Notebook: refitting a nanobody to a mixed greasy and charged face of a YCII-related domain

The chemical problem here is a surface of two characters. A patch of aromatic and aliphatic side chains, spread over a helix and neighbouring strands, asks to be covered by something greasy, while acids, a histidine and arginines around it ask for polar or charged partners. A binder has to serve both without burying a charge that has no partner.

The target is the YCII-related domain-containing protein from Flaviaesturariibacter: MFLINLTYRVAPDEVDRHLDAHRVFLERGYADGHFICSGPKAPRTGGIILARGDYDSIMRLIAEDPFYVHSVAEYHLQEFQPTMWAKGFDLTPGPSPGGEG

The binder is a nanobody, numbered here sequentially along the chain, and the first working design is: QVQLVESGGGLVQPGGSLRLSCAASRSISDFDLVGWYRQAPGKERESVASHVRYGSPNYADSVKGRFTISRDNAKNTVYLQMNSLKPEDTAVYYCTTLNGRRGSSSWGQGTQVTVSS

Whether a swap strengthens, weakens or preserves binding is judged by computation, and the structures are computed too; nothing here is measured.

In the starting model, Leu98 in CDR3 covers target Met59 and Tyr68, and Leu33 in CDR1 covers target Ala63 and Tyr68. Around them, binder Arg101 forms a salt bridge with target Glu79, Asp32 hydrogen-bonds to target Tyr55, and Ser105 reaches target Arg9 and Glu74.

The first mutant carries p.Asp32Tyr in CDR1 and p.Leu98Arg in CDR3. It is a far poorer predicted binder, so the working design stays as it is. Before the swaps, Asp32 hydrogen-bonds to target Tyr55 and Leu98 lies against target Met59 and Tyr68. The model finds no trustworthy placement for the mutant. Arginine probably suits this greasy patch badly, but the two swaps are not separated.

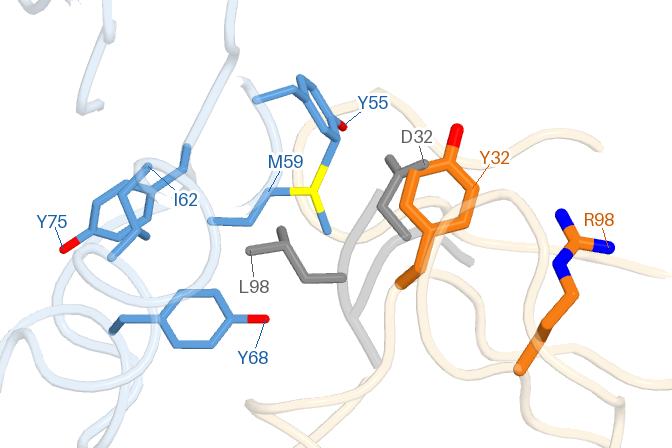
Close-up of p.Asp32Tyr and p.Leu98Arg near target Tyr55, Met59 and Tyr68, with the old side chains gray, the new ones orange and the target's residues blue. Throughout, dashed lines are the polar contacts of just the one model drawn; the text counts only contacts that most of the models share.

The next mutant has one swap, p.Ser105Ile, near the end of CDR3. Predicted binding is greatly reduced, and the swap is dropped. Ser105 hydrogen-bonds to target Arg9 through its side chain and to target Glu74 through its backbone. Isoleucine cannot make the side-chain bond, and its bulk may not fit beside these charged residues; no dependable pose is available to check.

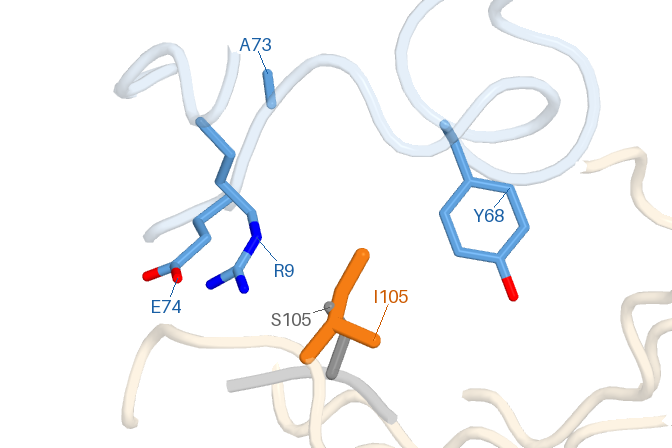
Close-up of p.Ser105Ile near target Arg9, Tyr68 and Glu74.

Now p.Asn58Phe in CDR2 is paired with p.Ser104Tyr in CDR3. This mutant ranks higher and becomes the working design. Asn58 has only slight contact with target Glu64, whereas Phe58 lies against target Arg60, a pairing that an aromatic ring and an arginine often make well. Tyr104 gives up Ser104's backbone hydrogen bond to target Glu74 and only grazes Glu74 and Tyr75. The gain may therefore owe more to Phe58, though the pair is untested apart.

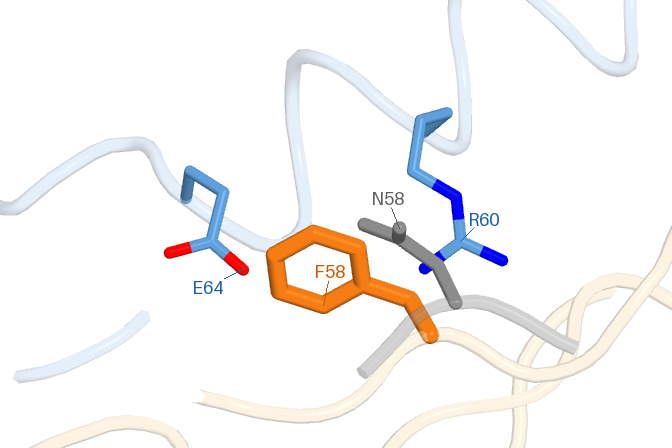
Close-up of p.Asn58Phe near target Arg60 and Glu64.

In CDR1, p.Leu33Phe is tried alone. Predicted affinity is essentially unchanged, and the working design keeps leucine. Both side chains cover target Ala63 and Tyr68. Elsewhere, Glu44 gains a hydrogen bond to target His70, while Tyr37 loses its contact with Tyr68 and Phe58 its contact with Arg60. One greasy side chain seems to stand in for another here.

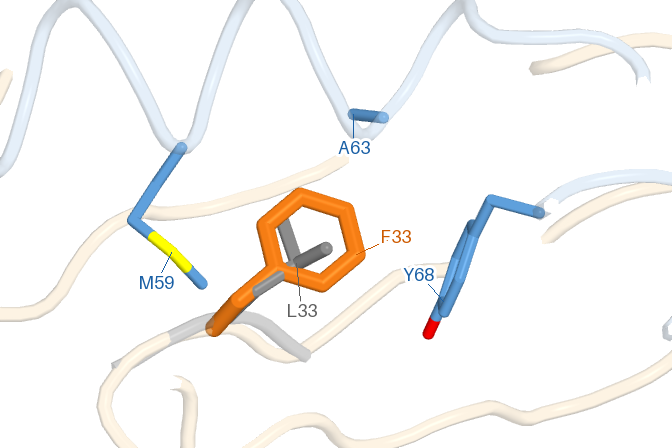
Close-up of p.Leu33Phe near target Met59, Ala63 and Tyr68.

The next pair is p.Phe58Gln in CDR2 and p.Gly100Leu in CDR3. Together they are predicted to destabilize the complex severely, and neither is kept. Phe58 had been resting on target Arg60, and Gly100 bonds through its backbone to target Tyr55 and Leu77. The mutant has no reliable modelled pose. A side chain at position 100 may crowd this close backbone contact, but the loss of Phe58 is an equally open explanation.

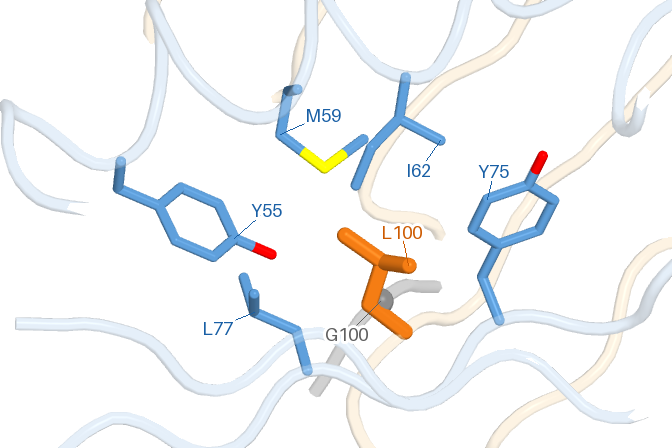
Close-up of p.Gly100Leu near target Tyr55, Met59 and Leu77.

A mutant with p.Val52Ser in CDR2 and p.Ser105Ala in CDR3 follows. It ranks far lower, and the working design stands. Val52 touches target Asp56, Met59 and Arg60; Ser52 keeps Met59 and gains a hydrogen bond to Asp56. Ala105 loses both the side-chain and backbone hydrogen bonds to target Glu74. Backbone bonds from Gly100 and Arg101 to target Tyr55 also vanish. Overall, lost polar contacts seem to outweigh the one gained by serine.

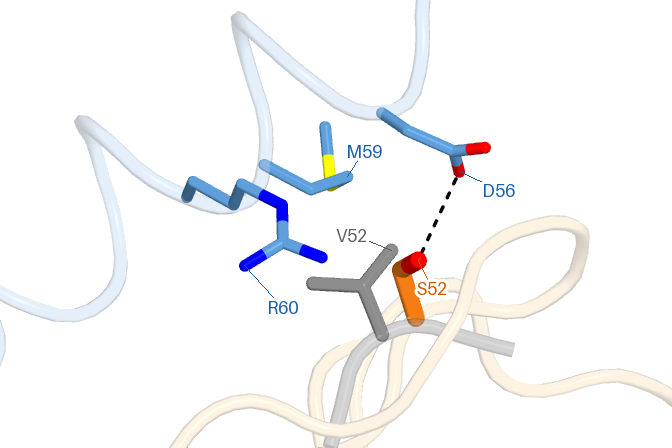
Close-up of p.Val52Ser near target Asp56, Met59 and Arg60.

Next come p.Gly55Thr in CDR2 and p.Leu98Trp in CDR3. The pair is a better predicted binder and is carried forward. Thr55 now rests against target Asp56, which Gly55 hardly met. Leu98 covers target Met59 and Tyr68; Trp98 covers those plus Ile62, Tyr75 and Leu77, and its side chain hydrogen-bonds to the backbone of Tyr75. Leu33 loses its firmer contacts with Ala63 and Tyr68. A large aromatic side chain appears to fill the greasy patch more fully, though Thr55 may share the credit.

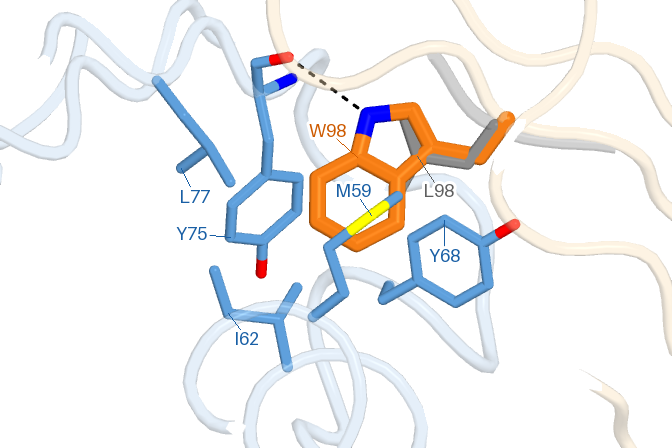
Close-up of p.Leu98Trp near target Met59, Ile62, Tyr68, Tyr75 and Leu77.

On this new background, p.Leu33Ile is combined with p.Arg101Phe. Predicted affinity is much lower, so both are set aside. Leu33 now has only light contact with the target, while Arg101 forms the salt bridge with target Glu79, lies against Tyr55, and bonds through its backbone to Tyr55 and His76. The mutant yields no pose worth trusting. Phenylalanine cannot pair with Glu79's charge, a likely cost, although Ile33 cannot be excluded as a cause.

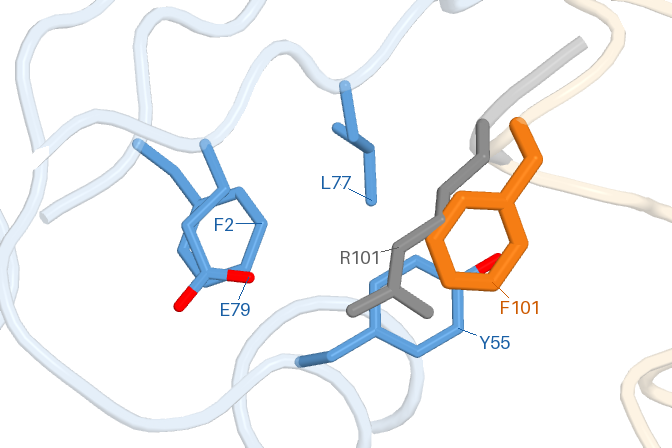
Close-up of p.Arg101Phe, laid onto the earlier design's pose, near target Phe2, Tyr55, Leu77 and Glu79.

Two neighbours in CDR3 change next: p.Arg102Ser and p.Gly103Ile. The mutant is predicted to bind far more weakly, and the working design does not change. Arg102 and Ser102 both make only slight contact. Ile103, unlike Gly103, covers target Met59, Ile62, Tyr68 and Leu77 and forms a mutual backbone bond with Tyr75. Yet Trp98 loses its hydrogen bond to the backbone of Tyr75, and Ser50 loses one to Arg60. Ile103 may be competing with Trp98 for the same greasy patch.

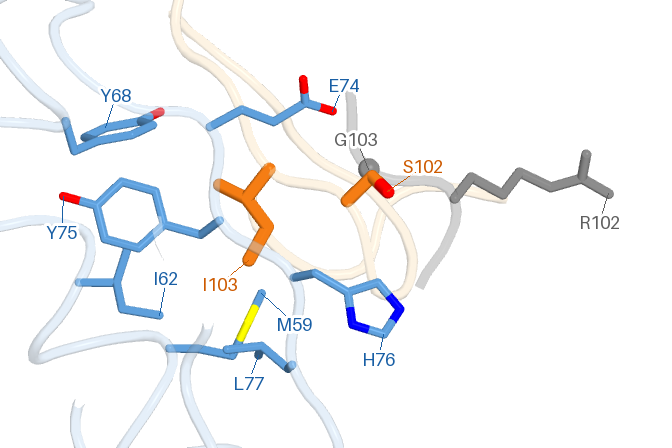
Close-up of p.Gly103Ile and p.Arg102Ser, with the old binder laid onto the new pose, near target Met59, Tyr68, Tyr75 and Leu77.

The following mutant pairs p.Leu33Val in CDR1 with p.Thr55His in CDR2. It is a far poorer predicted binder, and neither swap is kept. Leu33 is lightly placed near target Met59, Ala63 and Tyr68, and Thr55 rests on Asp56. No dependable pose emerges for the mutant, so the contacts cannot say which swap does the harm.

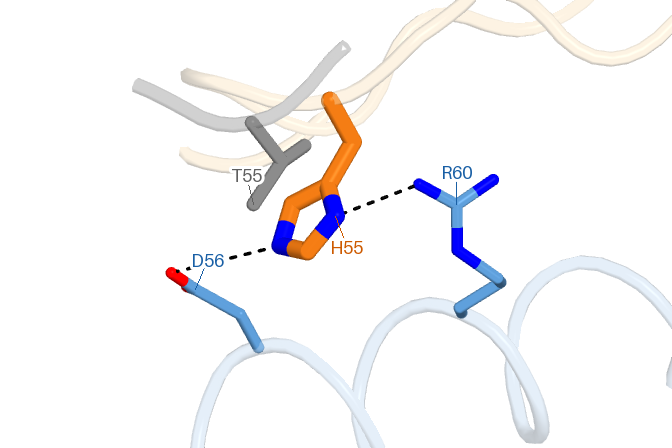
Close-up of p.Thr55His near target Asp56 and Arg60.

In CDR3, p.Arg101Gly is joined by p.Tyr104Ser. Together they are predicted to destabilize the complex strongly, and the working design is retained. Arg101's salt bridge to target Glu79 and its backbone bonds to Tyr55 and His76 disappear, leaving Gly101 with glancing contact. Ser104 hydrogen-bonds to target Glu74 through its side chain, where Tyr104 used its backbone. Losing the positive charge opposite Glu79 is the plainest likely cost, but the swaps remain entangled.

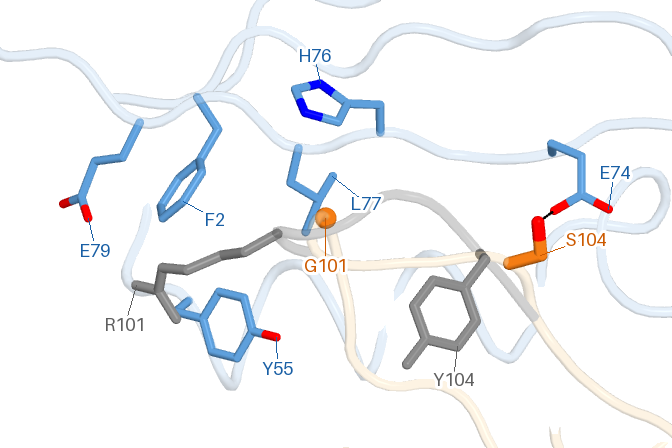
Close-up of p.Arg101Gly and p.Tyr104Ser near target Tyr55, Glu74, His76 and Glu79.

Another mutant joins p.Val52Arg in CDR2 to p.Arg101Trp in CDR3. It ranks lower, and both swaps are left behind. Arg52 trades Val52's contact with target Met59 for a salt bridge to Asp56 and contact with Tyr55. Trp101 covers target Phe2, Tyr55, Leu77 and Glu79 but loses the salt bridge to Glu79. Asp32 also loses its hydrogen bond to Tyr55. The new contacts seem not to repay the old ones.

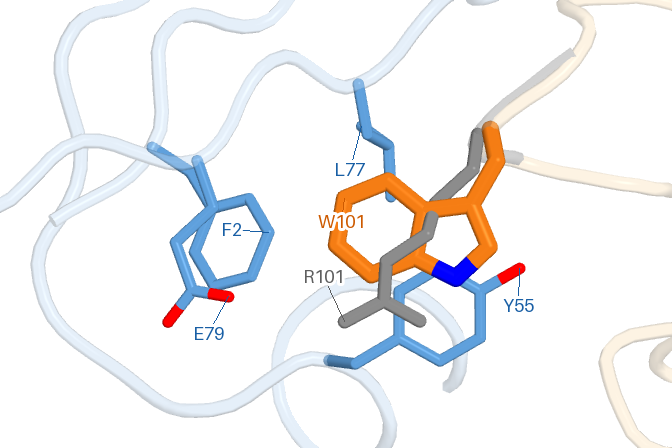
Close-up of p.Arg101Trp near target Phe2, Tyr55, Leu77 and Glu79.

Now p.Ser105Ala is tested alone. Predicted binding is reduced, and serine stays. Ser105 hydrogen-bonds to target Arg9 and Glu74 through both side chain and backbone; Ala105 keeps only its contact with Tyr68. Trp107 gains a hydrogen bond to target Ser71, but Tyr104 loses its backbone bond to Glu74. The missing hydroxyl is a likely reason.

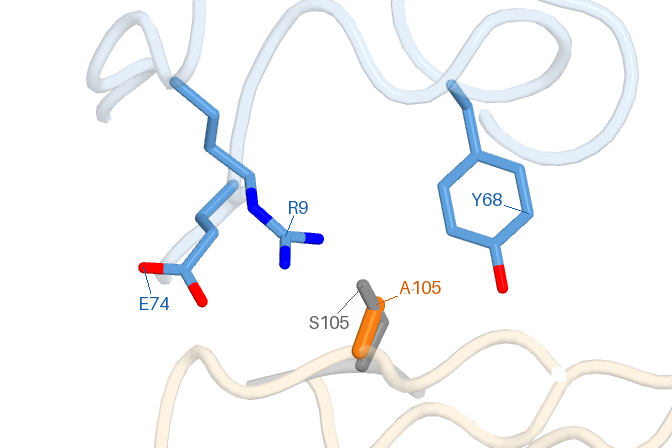
Close-up of p.Ser105Ala near target Arg9, Tyr68 and Glu74.

The next mutant has p.Leu33Tyr in CDR1 and p.Phe58Trp in CDR2. Predicted affinity falls a long way, and neither swap is adopted. Leu33 touches target Met59, Ala63 and Tyr68 lightly, and Phe58 lies on Arg60. With no credible pose, the cause is open; added size at either position is one possibility.

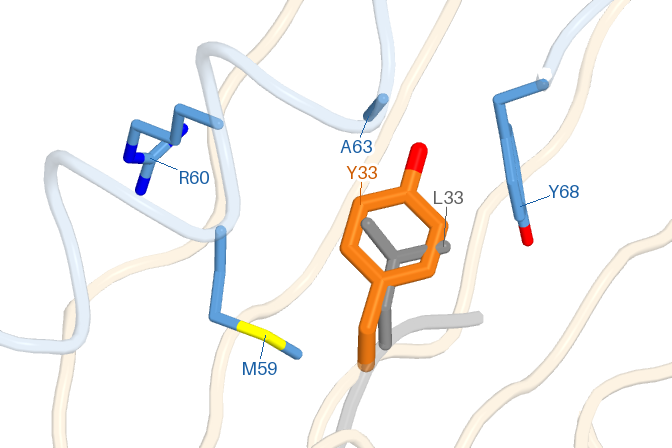
Close-up of p.Leu33Tyr near target Met59, Ala63 and Tyr68.

A single CDR3 swap, p.Thr97Ile, comes next. It is a better predicted binder and enters the working design. Both Thr97 and Ile97 only brush target Tyr68. Tyr37 regains contact with Tyr68, while Ser105 loses its backbone bond to Arg9. These small exchanges do not clearly explain the gain.

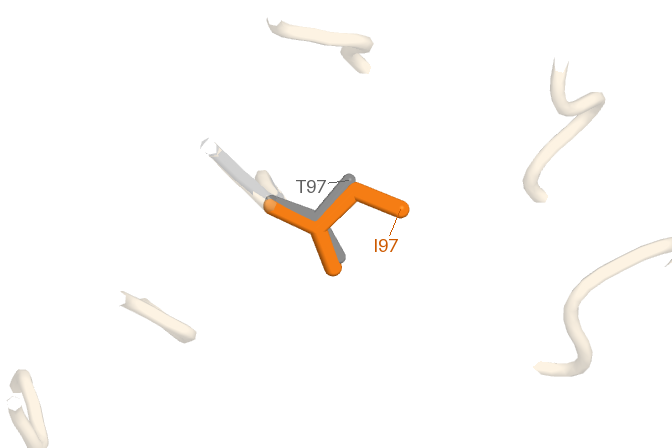
Close-up of p.Thr97Ile, where no target residue is close enough to be drawn.

With Ile97 in place, p.Val52Asp in CDR2 is combined with p.Arg101Ile in CDR3. The mutant ranks far lower, and the working design is unchanged. Val52 touches target Asp56 and Met59, and Arg101 pairs with Glu79. No convincing pose is found. Asp52 would bring a negative charge near Asp56, and Ile101 would leave Glu79 unpaired; either could hurt.

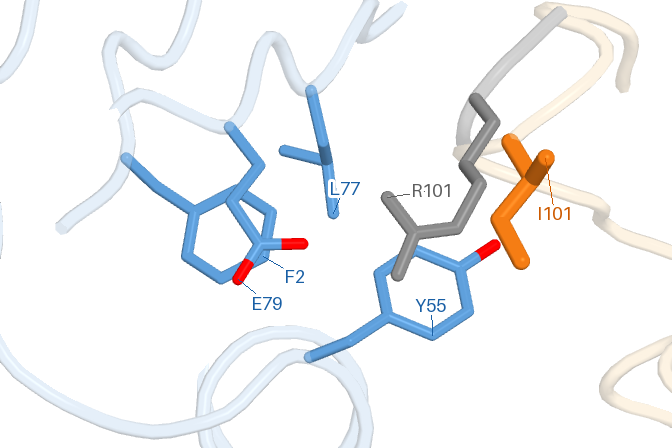
Close-up of p.Arg101Ile, laid onto the earlier design's pose, near target Phe2, Tyr55, Leu77 and Glu79.

In p.Tyr104Lys, one CDR3 side chain changes. It is predicted to destabilize the complex greatly, and tyrosine remains. Tyr104 lightly meets target Glu74 and Tyr75; Lys104 meets only Glu74. At a distance, Arg53 loses its salt bridge to Asp56 and its contact with Tyr55. That loss fits the lower rank, but the contacts do not show how the swap causes it.

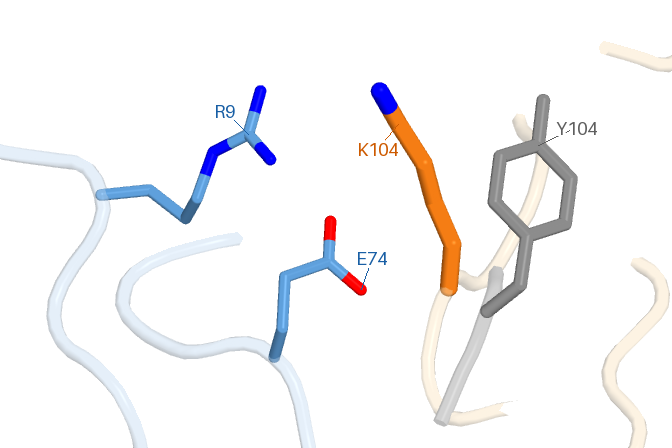
Close-up of p.Tyr104Lys near target Arg9 and Glu74.

The best design overall carries p.Asn58Phe, p.Ser104Tyr, p.Gly55Thr, p.Leu98Trp and p.Thr97Ile, and its predicted affinity is far higher than the starting design's: QVQLVESGGGLVQPGGSLRLSCAASRSISDFDLVGWYRQAPGKERESVASHVRYTSPFYADSVKGRFTISRDNAKNTVYLQMNSLKPEDTAVYYCTIWNGRRGYSSWGQGTQVTVSS

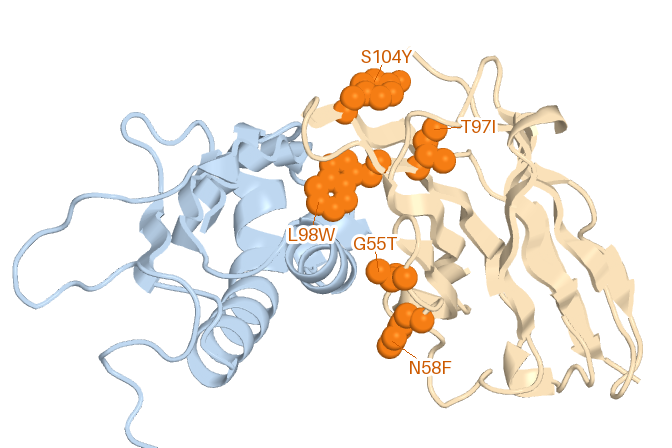
The whole final complex, with the target pale blue, the binder pale orange and the side chains that differ from the start shown as orange spheres.

What the predictions favor for this target is a large greasy centre inside a polar rim. Position 98 carries the centre: tryptophan, spread over Met59, Ile62, Tyr68, Tyr75 and Leu77, appears in a better-ranked pair, and arginine in a much worse one. Position 105 wants a small side chain that can hydrogen-bond to Arg9 and Glu74; alanine and isoleucine each rank lower when tried alone. Position 101 favors arginine opposite Glu79, since all four replacements rank lower, though always beside a second swap. Phenylalanine at 58, against Arg60, and threonine at 55, against Asp56, are supported only as parts of pairs. Position 33 accepts leucine or phenylalanine about equally; isoleucine, valine and tyrosine appear only in failing pairs. Valine is the safer choice at 52, with the same doubt about its replacements. Tyrosine at 104 is favored over lysine, and isoleucine at 97 over threonine, without a clear contact-based reason. The things to avoid are a charge placed in the greasy centre, the loss of the partners for Glu79 and Glu74, and added bulk at Gly100 or Gly103, where the evidence again comes from paired swaps.